Student: How can a small protein grip a surface where a few hydrophobic side chains lie among many acidic and polar ones? That is the problem posed by this site on a fimbrial-type adhesion domain-containing protein from Photobacterium.

The target sequence is: MSVNKIAFAVLLLSSNYAMAHTAEVTVNISGNIISPGCTVNDNNDETVDFETVDTGQVITGIITETVPVVIDCEMPEIIAGINIKYNPIDTLGSSNGILSTNNEELGIKLLVEGSNLAFDQNYSIDIGNEKQYIHDVTAILIYIGDGSYKDLNPGEFTSKLRITLTYY

The starting minibinder, 67 residues long, is: GMTAEPKIKQIGPDQRRLAAVFTTLKGKEIPKTADFILPEDSTPKERRKKIMAVYRQLRREAKEEAK

Co-folded model of the target and the binder:
């Protein structure tokens, strides 16, 4: 028993020295990294419907509609450049900005900010620090036949325009 | 028809100003401006629809004034 008393005294003396006290916690770090960008027309197709028009009115050039071209950028300050480009789809586009339709005698004249639309060319958009931008595009019904507009066949007409947004 | 160079300026967190000068074929210039709200929680689709509604209204007002 004397050895046990000495061993017990040694344990009590060792307990008088400094002991390390430890606490451990976890910090969970999470987040969401997004790559904000720009859209044109919310990246959805749009329809421009001229509804019903009189063939006689087409020749006067008064039948117009505004083509929606809305650019929306979440963080314009990080965008170095914006280009927008217009192309025909399954139809013909002239150097004068005239888009053909399924009606051989009916065309759609497109204007960008008052000038004939240049197909397959980049329009540079200076959005500055603003989040939204409208590119002013007008569609005008025109007679493109060889004869009199009185030969313009009535009926539904269609055409398609591809709008391509590029930003960097 | 009339042509324009519209600009949309952010004038507050939810507030926008659309300004355009509509030019007639004869060269008459008709300035139009409208302030409107794009809520911070709006979707891109809602913003596009609101923007086009405002722009079309300004175009109609300019066309009426051009008469």

Tutor: Every structure and outcome we discuss is computed, and none comes from a binding experiment. The binder meets the site with its N-terminal loop, two strands and a helix. Each step alters the working design, meaning the best one so far.

Student: The first change is I8L. In the binder's first strand, Ile8 rests against the target's Gln132 and Ile134. What happens?

Tutor: Predicted affinity decreases. Leu8 keeps Gln132 but loses Ile134. Leucine branches farther from the backbone than isoleucine, which probably suits this spot less well.

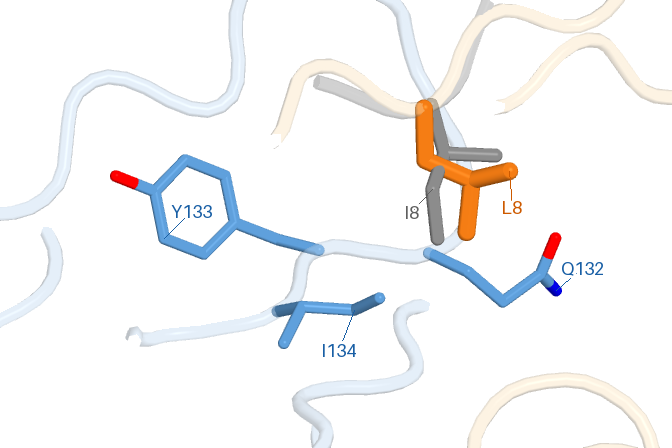
I8L is shown with the old side chain in gray, the new one in orange, and target residues Gln132, Tyr133 and Ile134 in blue. In every panel, a dashed line is a polar contact in that particular model; the text counts only contacts that most of the models share.

Student: What about P6V? Pro6, in the binder's N-terminal loop, touches target Ile134 and Asp136.

Tutor: It decreases predicted affinity. Val6 reaches only Ile134, and binder Lys45 loses target Asp42. The proline ring may hold the loop in a useful shape.

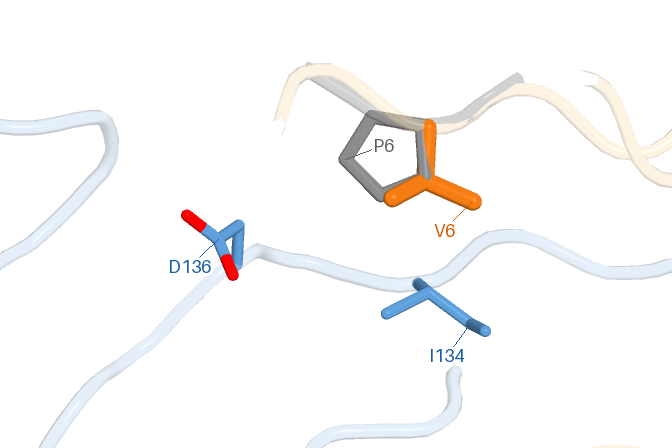
P6V appears beside target Ile134 and Asp136.

Student: L38T replaces a binder loop leucine that leans on target Gln132.

Tutor: Predicted affinity decreases sharply, and no reliable bound arrangement emerges. Threonine is shorter and more polar, so it may fail to fill leucine's space.

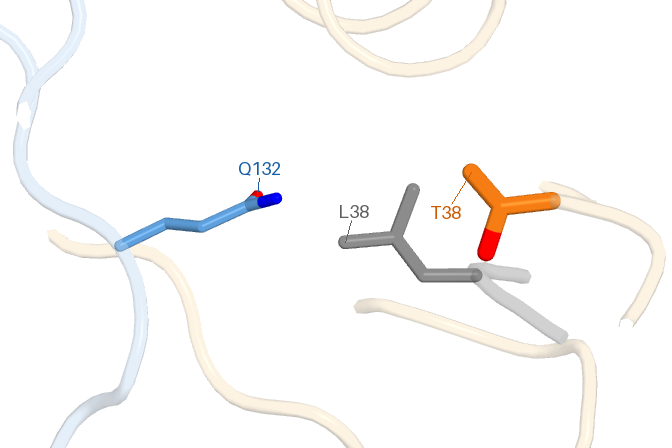
L38T is drawn with target Gln132.

Student: And P6W, replacing the proline that meets target Ile134 and Asp136?

Tutor: There is a large decrease in predicted affinity, with the binder's placement uncertain. Tryptophan removes proline's backbone restraint and probably adds too much bulk.

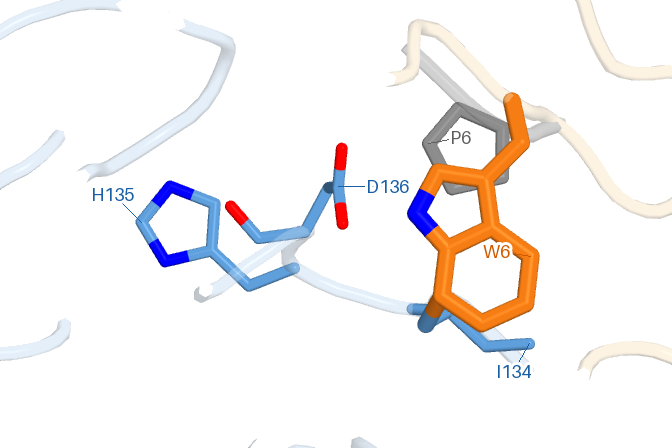
P6W is shown near target Ile134, His135 and Asp136.

Student: E5G and R47S come together. Binder loop residue Glu5 touches the like-charged target Glu113, while Arg47 in the helix makes a salt bridge with target Asp72.

Tutor: Predicted affinity decreases greatly, leaving no dependable contacts to read. A floppier loop or the missing salt bridge could be responsible, but this step cannot separate them.

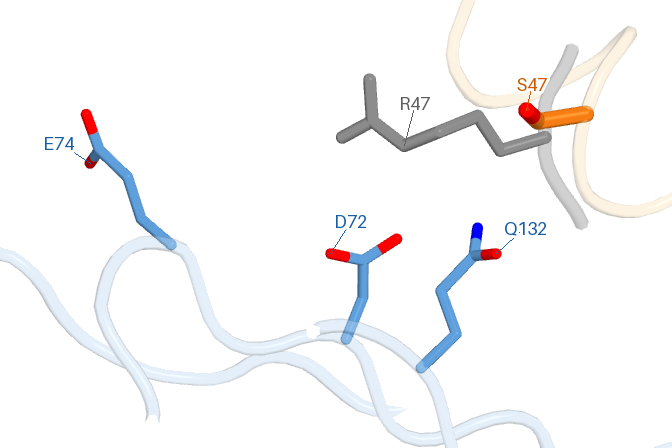
R47S appears with target Asp72, Glu74 and Gln132.

Student: How does L38M fare, at the leucine beside target Gln132?

Tutor: Predicted affinity decreases. Met38 only grazes Gln132. Taken with threonine, this suggests that leucine's shape matters as well as its hydrophobicity.

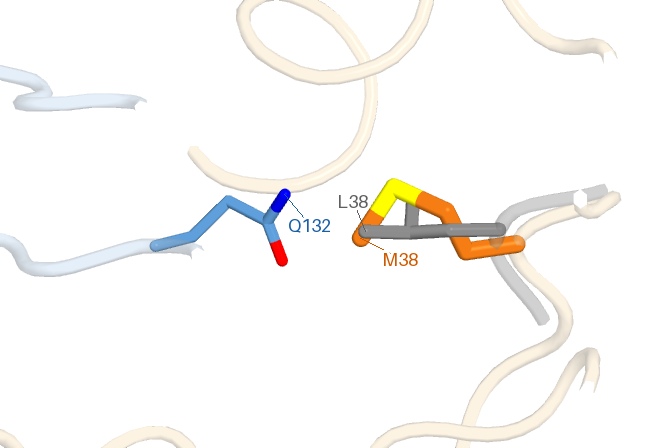
L38M is shown next to target Gln132.

Student: R16Q alters the binder's second strand, where Arg16 hydrogen-bonds to target Gln132.

Tutor: The decrease in predicted affinity is steep, and the complex becomes uncertain. Glutamine can also hydrogen-bond, but it may lack the reach or charge needed here.

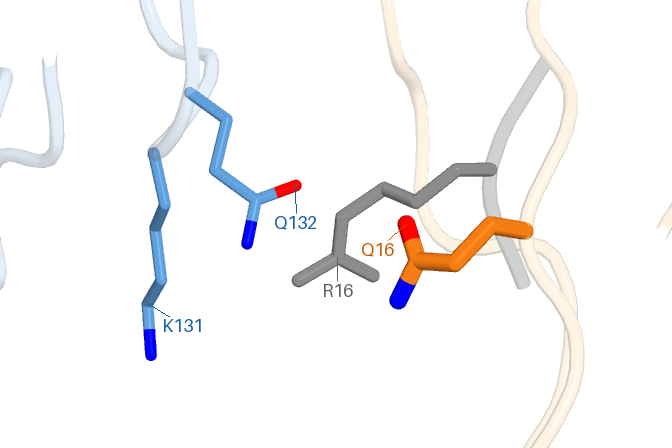
R16Q is drawn with target Lys131 and Gln132.

Student: What of R47H with R48N? Binder Arg47 pairs with target Asp72. Its neighbor Arg48 lies against target Asn41, Glu46 and Val70, forming salt bridges with Asp42 and Glu46.

Tutor: Together they decrease predicted affinity greatly. His47 has no stable partner, and Asn48 retains only Asn41 and Val70. Binder Leu38, Lys45 and Met52 also lose target Gln132, Asp42 and Val70, respectively. Shortening both side chains seems to loosen the wider interface, though neither can be blamed alone.

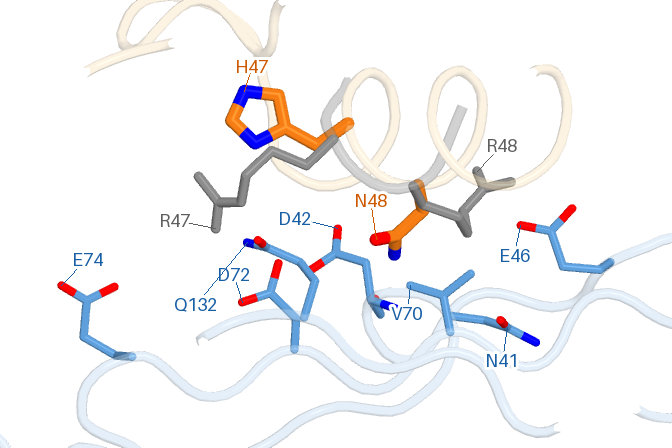
R47H and R48N appear with target residues including Asn41, Asp42, Glu46, Val70 and Asp72.

Student: E5K replaces the binder glutamate that sits against target Glu113.

Tutor: Predicted affinity increases, and E5K enters the working design. Lys5 still touches Glu113. No salt bridge is evident, so the likely benefit is relief from repulsion between negative charges.

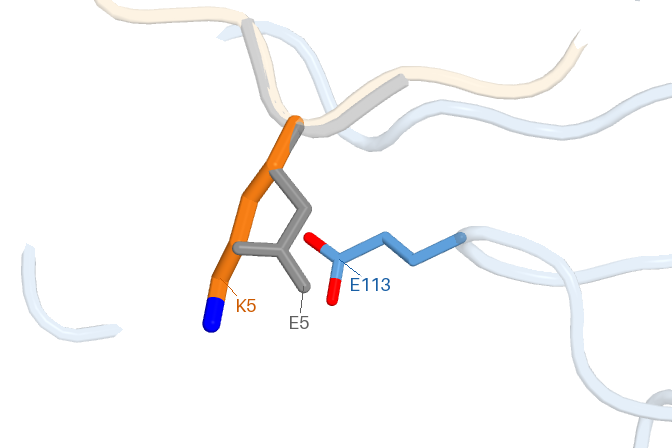
E5K is shown beside target Glu113.

Student: And Y55R? In the binder's helix, Tyr55 lies against target Thr66 and Ile134 and hydrogen-bonds to Asp136.

Tutor: Predicted affinity decreases sharply, with no trustworthy placement of the binder. Arginine could in principle pair with aspartate, but it probably cannot replace the aromatic ring over Ile134.

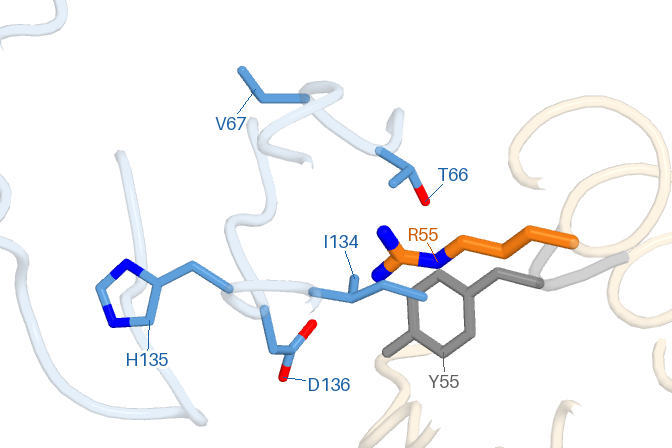
Y55R is drawn with target residues including Thr66, Ile134 and Asp136.

Student: M52L changes a binder helix methionine that contacts target Pro68 and Val70.

Tutor: This decreases predicted affinity. Leu52 keeps both partners, but binder Lys45 loses target Asp42, and binder Arg59 loses its hydrogen bond to target Thr66. The helix may settle differently in this sequence context.

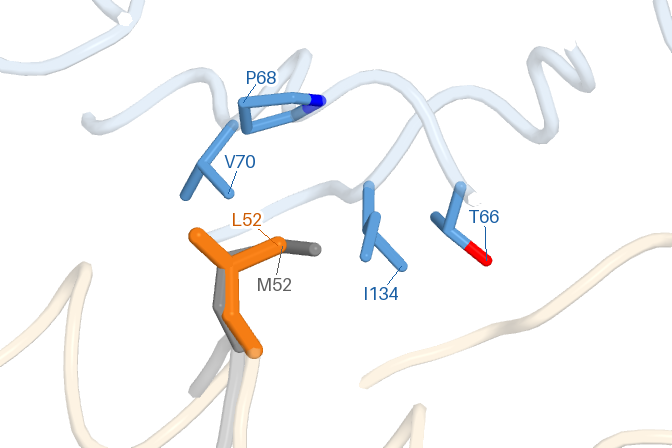
M52L appears among target Thr66, Pro68, Val70 and Ile134.

Student: What does T3A do? In the working design, loop residue Thr3 touches target Glu113 and Gly114.

Tutor: It increases predicted affinity and is carried forward with E5K. Ala3 only brushes target Glu113, Gly114 and Asp136, so the contacts do not explain the gain.

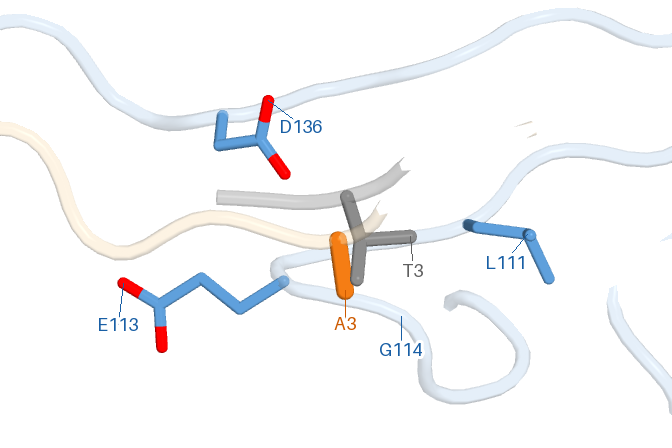
T3A is shown with target Leu111, Glu113, Gly114 and Asp136.

Student: P6R is paired with R56H. Binder Pro6 meets target Ile134 and Asp136, and Arg56 in the helix hydrogen-bonds to the backbone of target Thr66.

Tutor: A large decrease in predicted affinity follows, and the binding geometry is unresolved. Losing proline is a plausible cause, given the earlier changes there, but His56 may contribute.

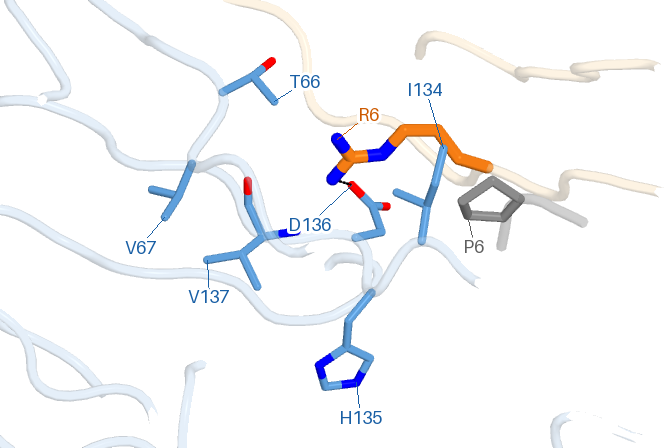
P6R is drawn with target residues including Thr66, Ile134 and Asp136.

Student: How about L18Y with R48K? Leu18, in the binder's second strand, touches target Ile134. Binder Arg48 contacts target Asn41 and Val70 and bridges to Asp42 and Glu46.

Tutor: Predicted affinity decreases greatly, and no convincing complex emerges. The larger tyrosine might crowd the area around Ile134, although its effect is not isolated.

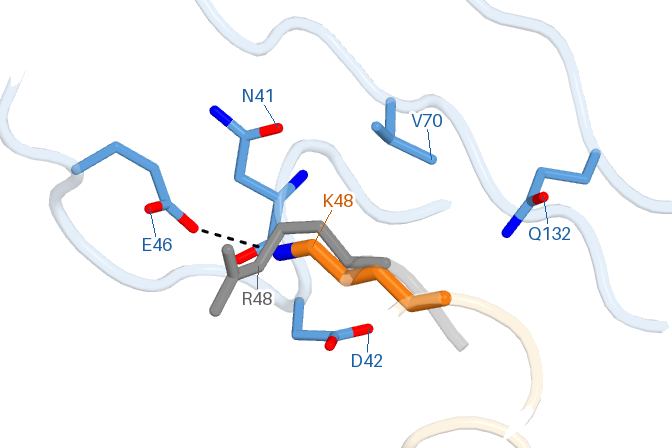
R48K appears with target Asn41, Asp42, Glu46, Val70 and Gln132.

Student: I8M replaces the binder isoleucine lying on target Gln132 and Ile134.

Tutor: Here predicted affinity decreases steeply. Met8 retains only Gln132, while binder Leu38 loses that same residue and binder Lys45 loses target Asp42. As with leucine, the missing Ile134 contact suggests a need for isoleucine's shape.

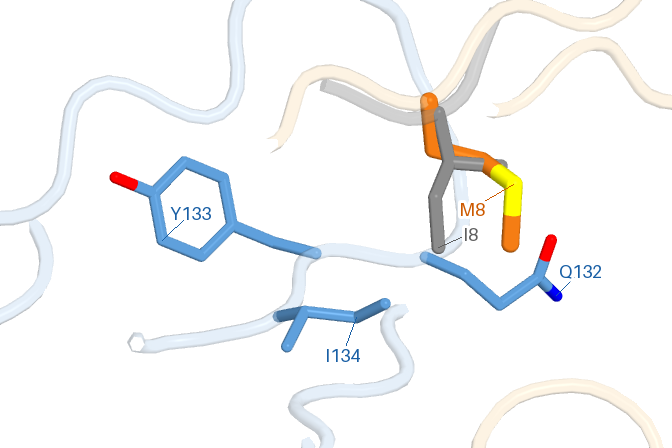
I8M is shown against target Gln132, Tyr133 and Ile134.

Student: Now R48K comes with M52L. Binder Arg48 engages target Asn41, Asp42, Glu46 and Val70, and binder Met52 covers target Pro68 and Val70.

Tutor: Predicted affinity increases, so both join the working design. Lys48 preserves arginine's contacts and salt bridges and also nestles against Asp42, while Leu52 keeps Pro68 and Val70. Binder Leu18 loses target Ile134, and binder Arg59 loses its hydrogen bond to target Thr66. Since M52L alone is unfavorable, the two side chains may fit better together around Val70, but R48K never appears alone, so the credit stays with the pair.

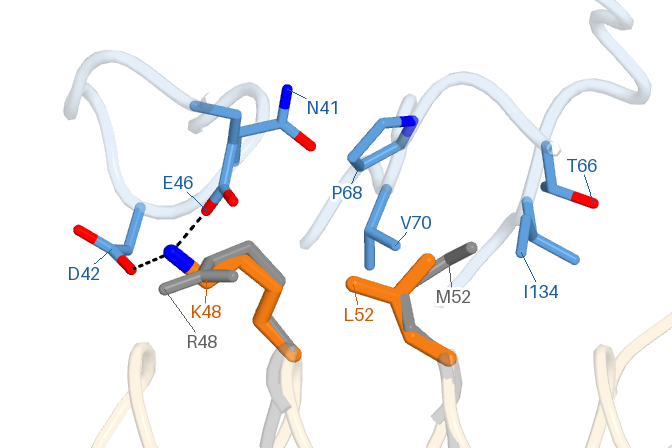
R48K and M52L are drawn with target residues including Asp42, Glu46, Pro68 and Val70.

Student: What does I8L do in this background, where binder Ile8 touches target Gln132, Tyr133 and Ile134?

Tutor: It decreases predicted affinity greatly. The binder shifts, and Leu8 finds no lasting contact. Binder Leu38 leaves target Gln132, and binder Lys48 loses its salt bridge to target Asp42. Isoleucine seems to help position the whole binder.

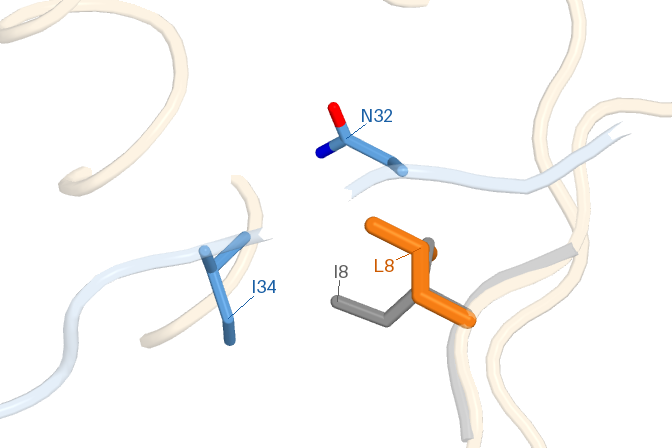
I8L is shown with the old binder laid onto the new pose, near target Asn32 and Ile34.

Student: And I8M, starting from those same contacts?

Tutor: The decrease in predicted affinity is again large. Met8 touches target Glu77 instead, and the bridge from binder Lys48 to target Asp42 disappears. A flexible, unbranched chain apparently cannot anchor the strand as isoleucine does.

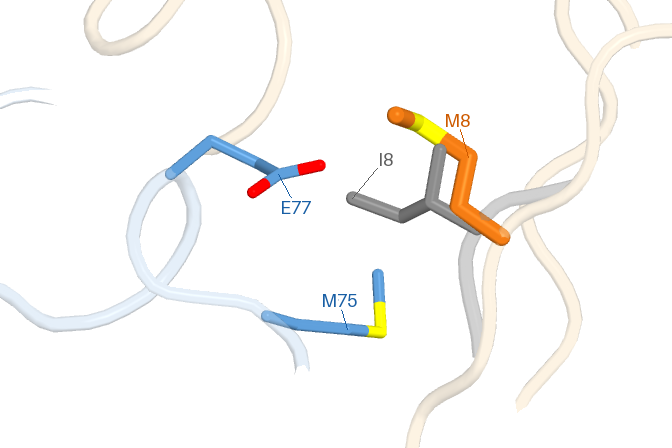
I8M is shown with the old binder laid onto the new pose, near target Met75 and Glu77.

Student: K48L replaces the binder lysine that touches target Asn41 and Val70 and pairs with Asp42 and Glu46.

Tutor: Predicted affinity is essentially unchanged, and the working design keeps lysine. Leu48 holds Asn41 and Val70 without the salt bridges. Exposed charge pairs may gain little over contact with water, and hydrophobic packing may make up the difference.

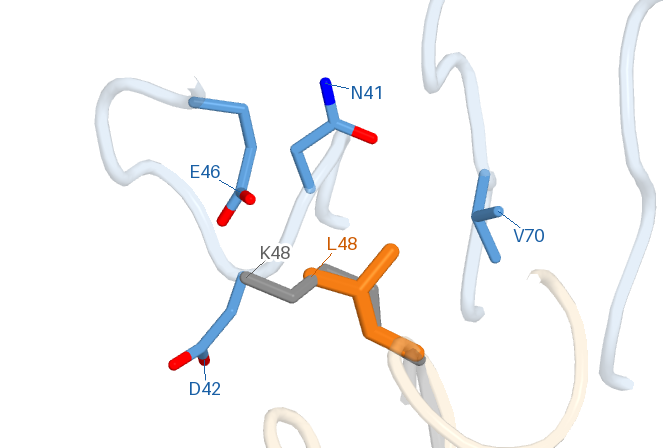
K48L appears with target Asn41, Asp42, Glu46 and Val70.

Student: Which design is best overall?

Tutor: The one carrying T3A, E5K, R48K and M52L. Its predicted affinity is far above that of the start, and its interface is modelled with confidence.

Its sequence is: GMAAKPKIKQIGPDQRRLAAVFTTLKGKEIPKTADFILPEDSTPKERKKKILAVYRQLRREAKEEAK

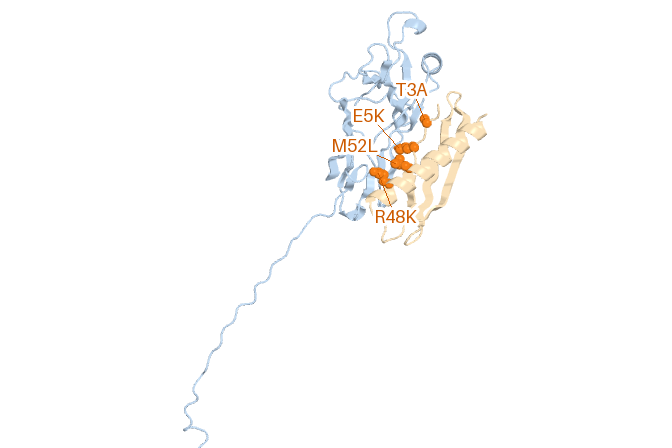
The whole final complex shows the target in pale blue and the binder in pale orange, with side chains that differ from the start as orange spheres.

Student: So what does this target want from a binder?

Tutor: The predictions favor closely fitted side chains over the target's stretch from Gln132 to Asp136. On the binder, that means rigid Pro6, beta-branched Ile8, hydrophobic Leu38, aromatic Tyr55 and the long hydrogen-bond donor Arg16. Binder Ile51 and the backbone hydrogen bonds from Ala4 and Gln10 add support, though no step tests them.

Around that center, the predictions favor a small residue at binder position 3, lysine rather than glutamate facing target Glu113, and Lys48 together with Leu52 over target Val70. Keeping binder Arg47 opposite target Asp72 looks prudent, although it is never changed alone, whereas position 48 does about as well with leucine. They argue against placing like charges together, trading the tyrosine ring for a charge, and treating similar hydrophobic residues as interchangeable.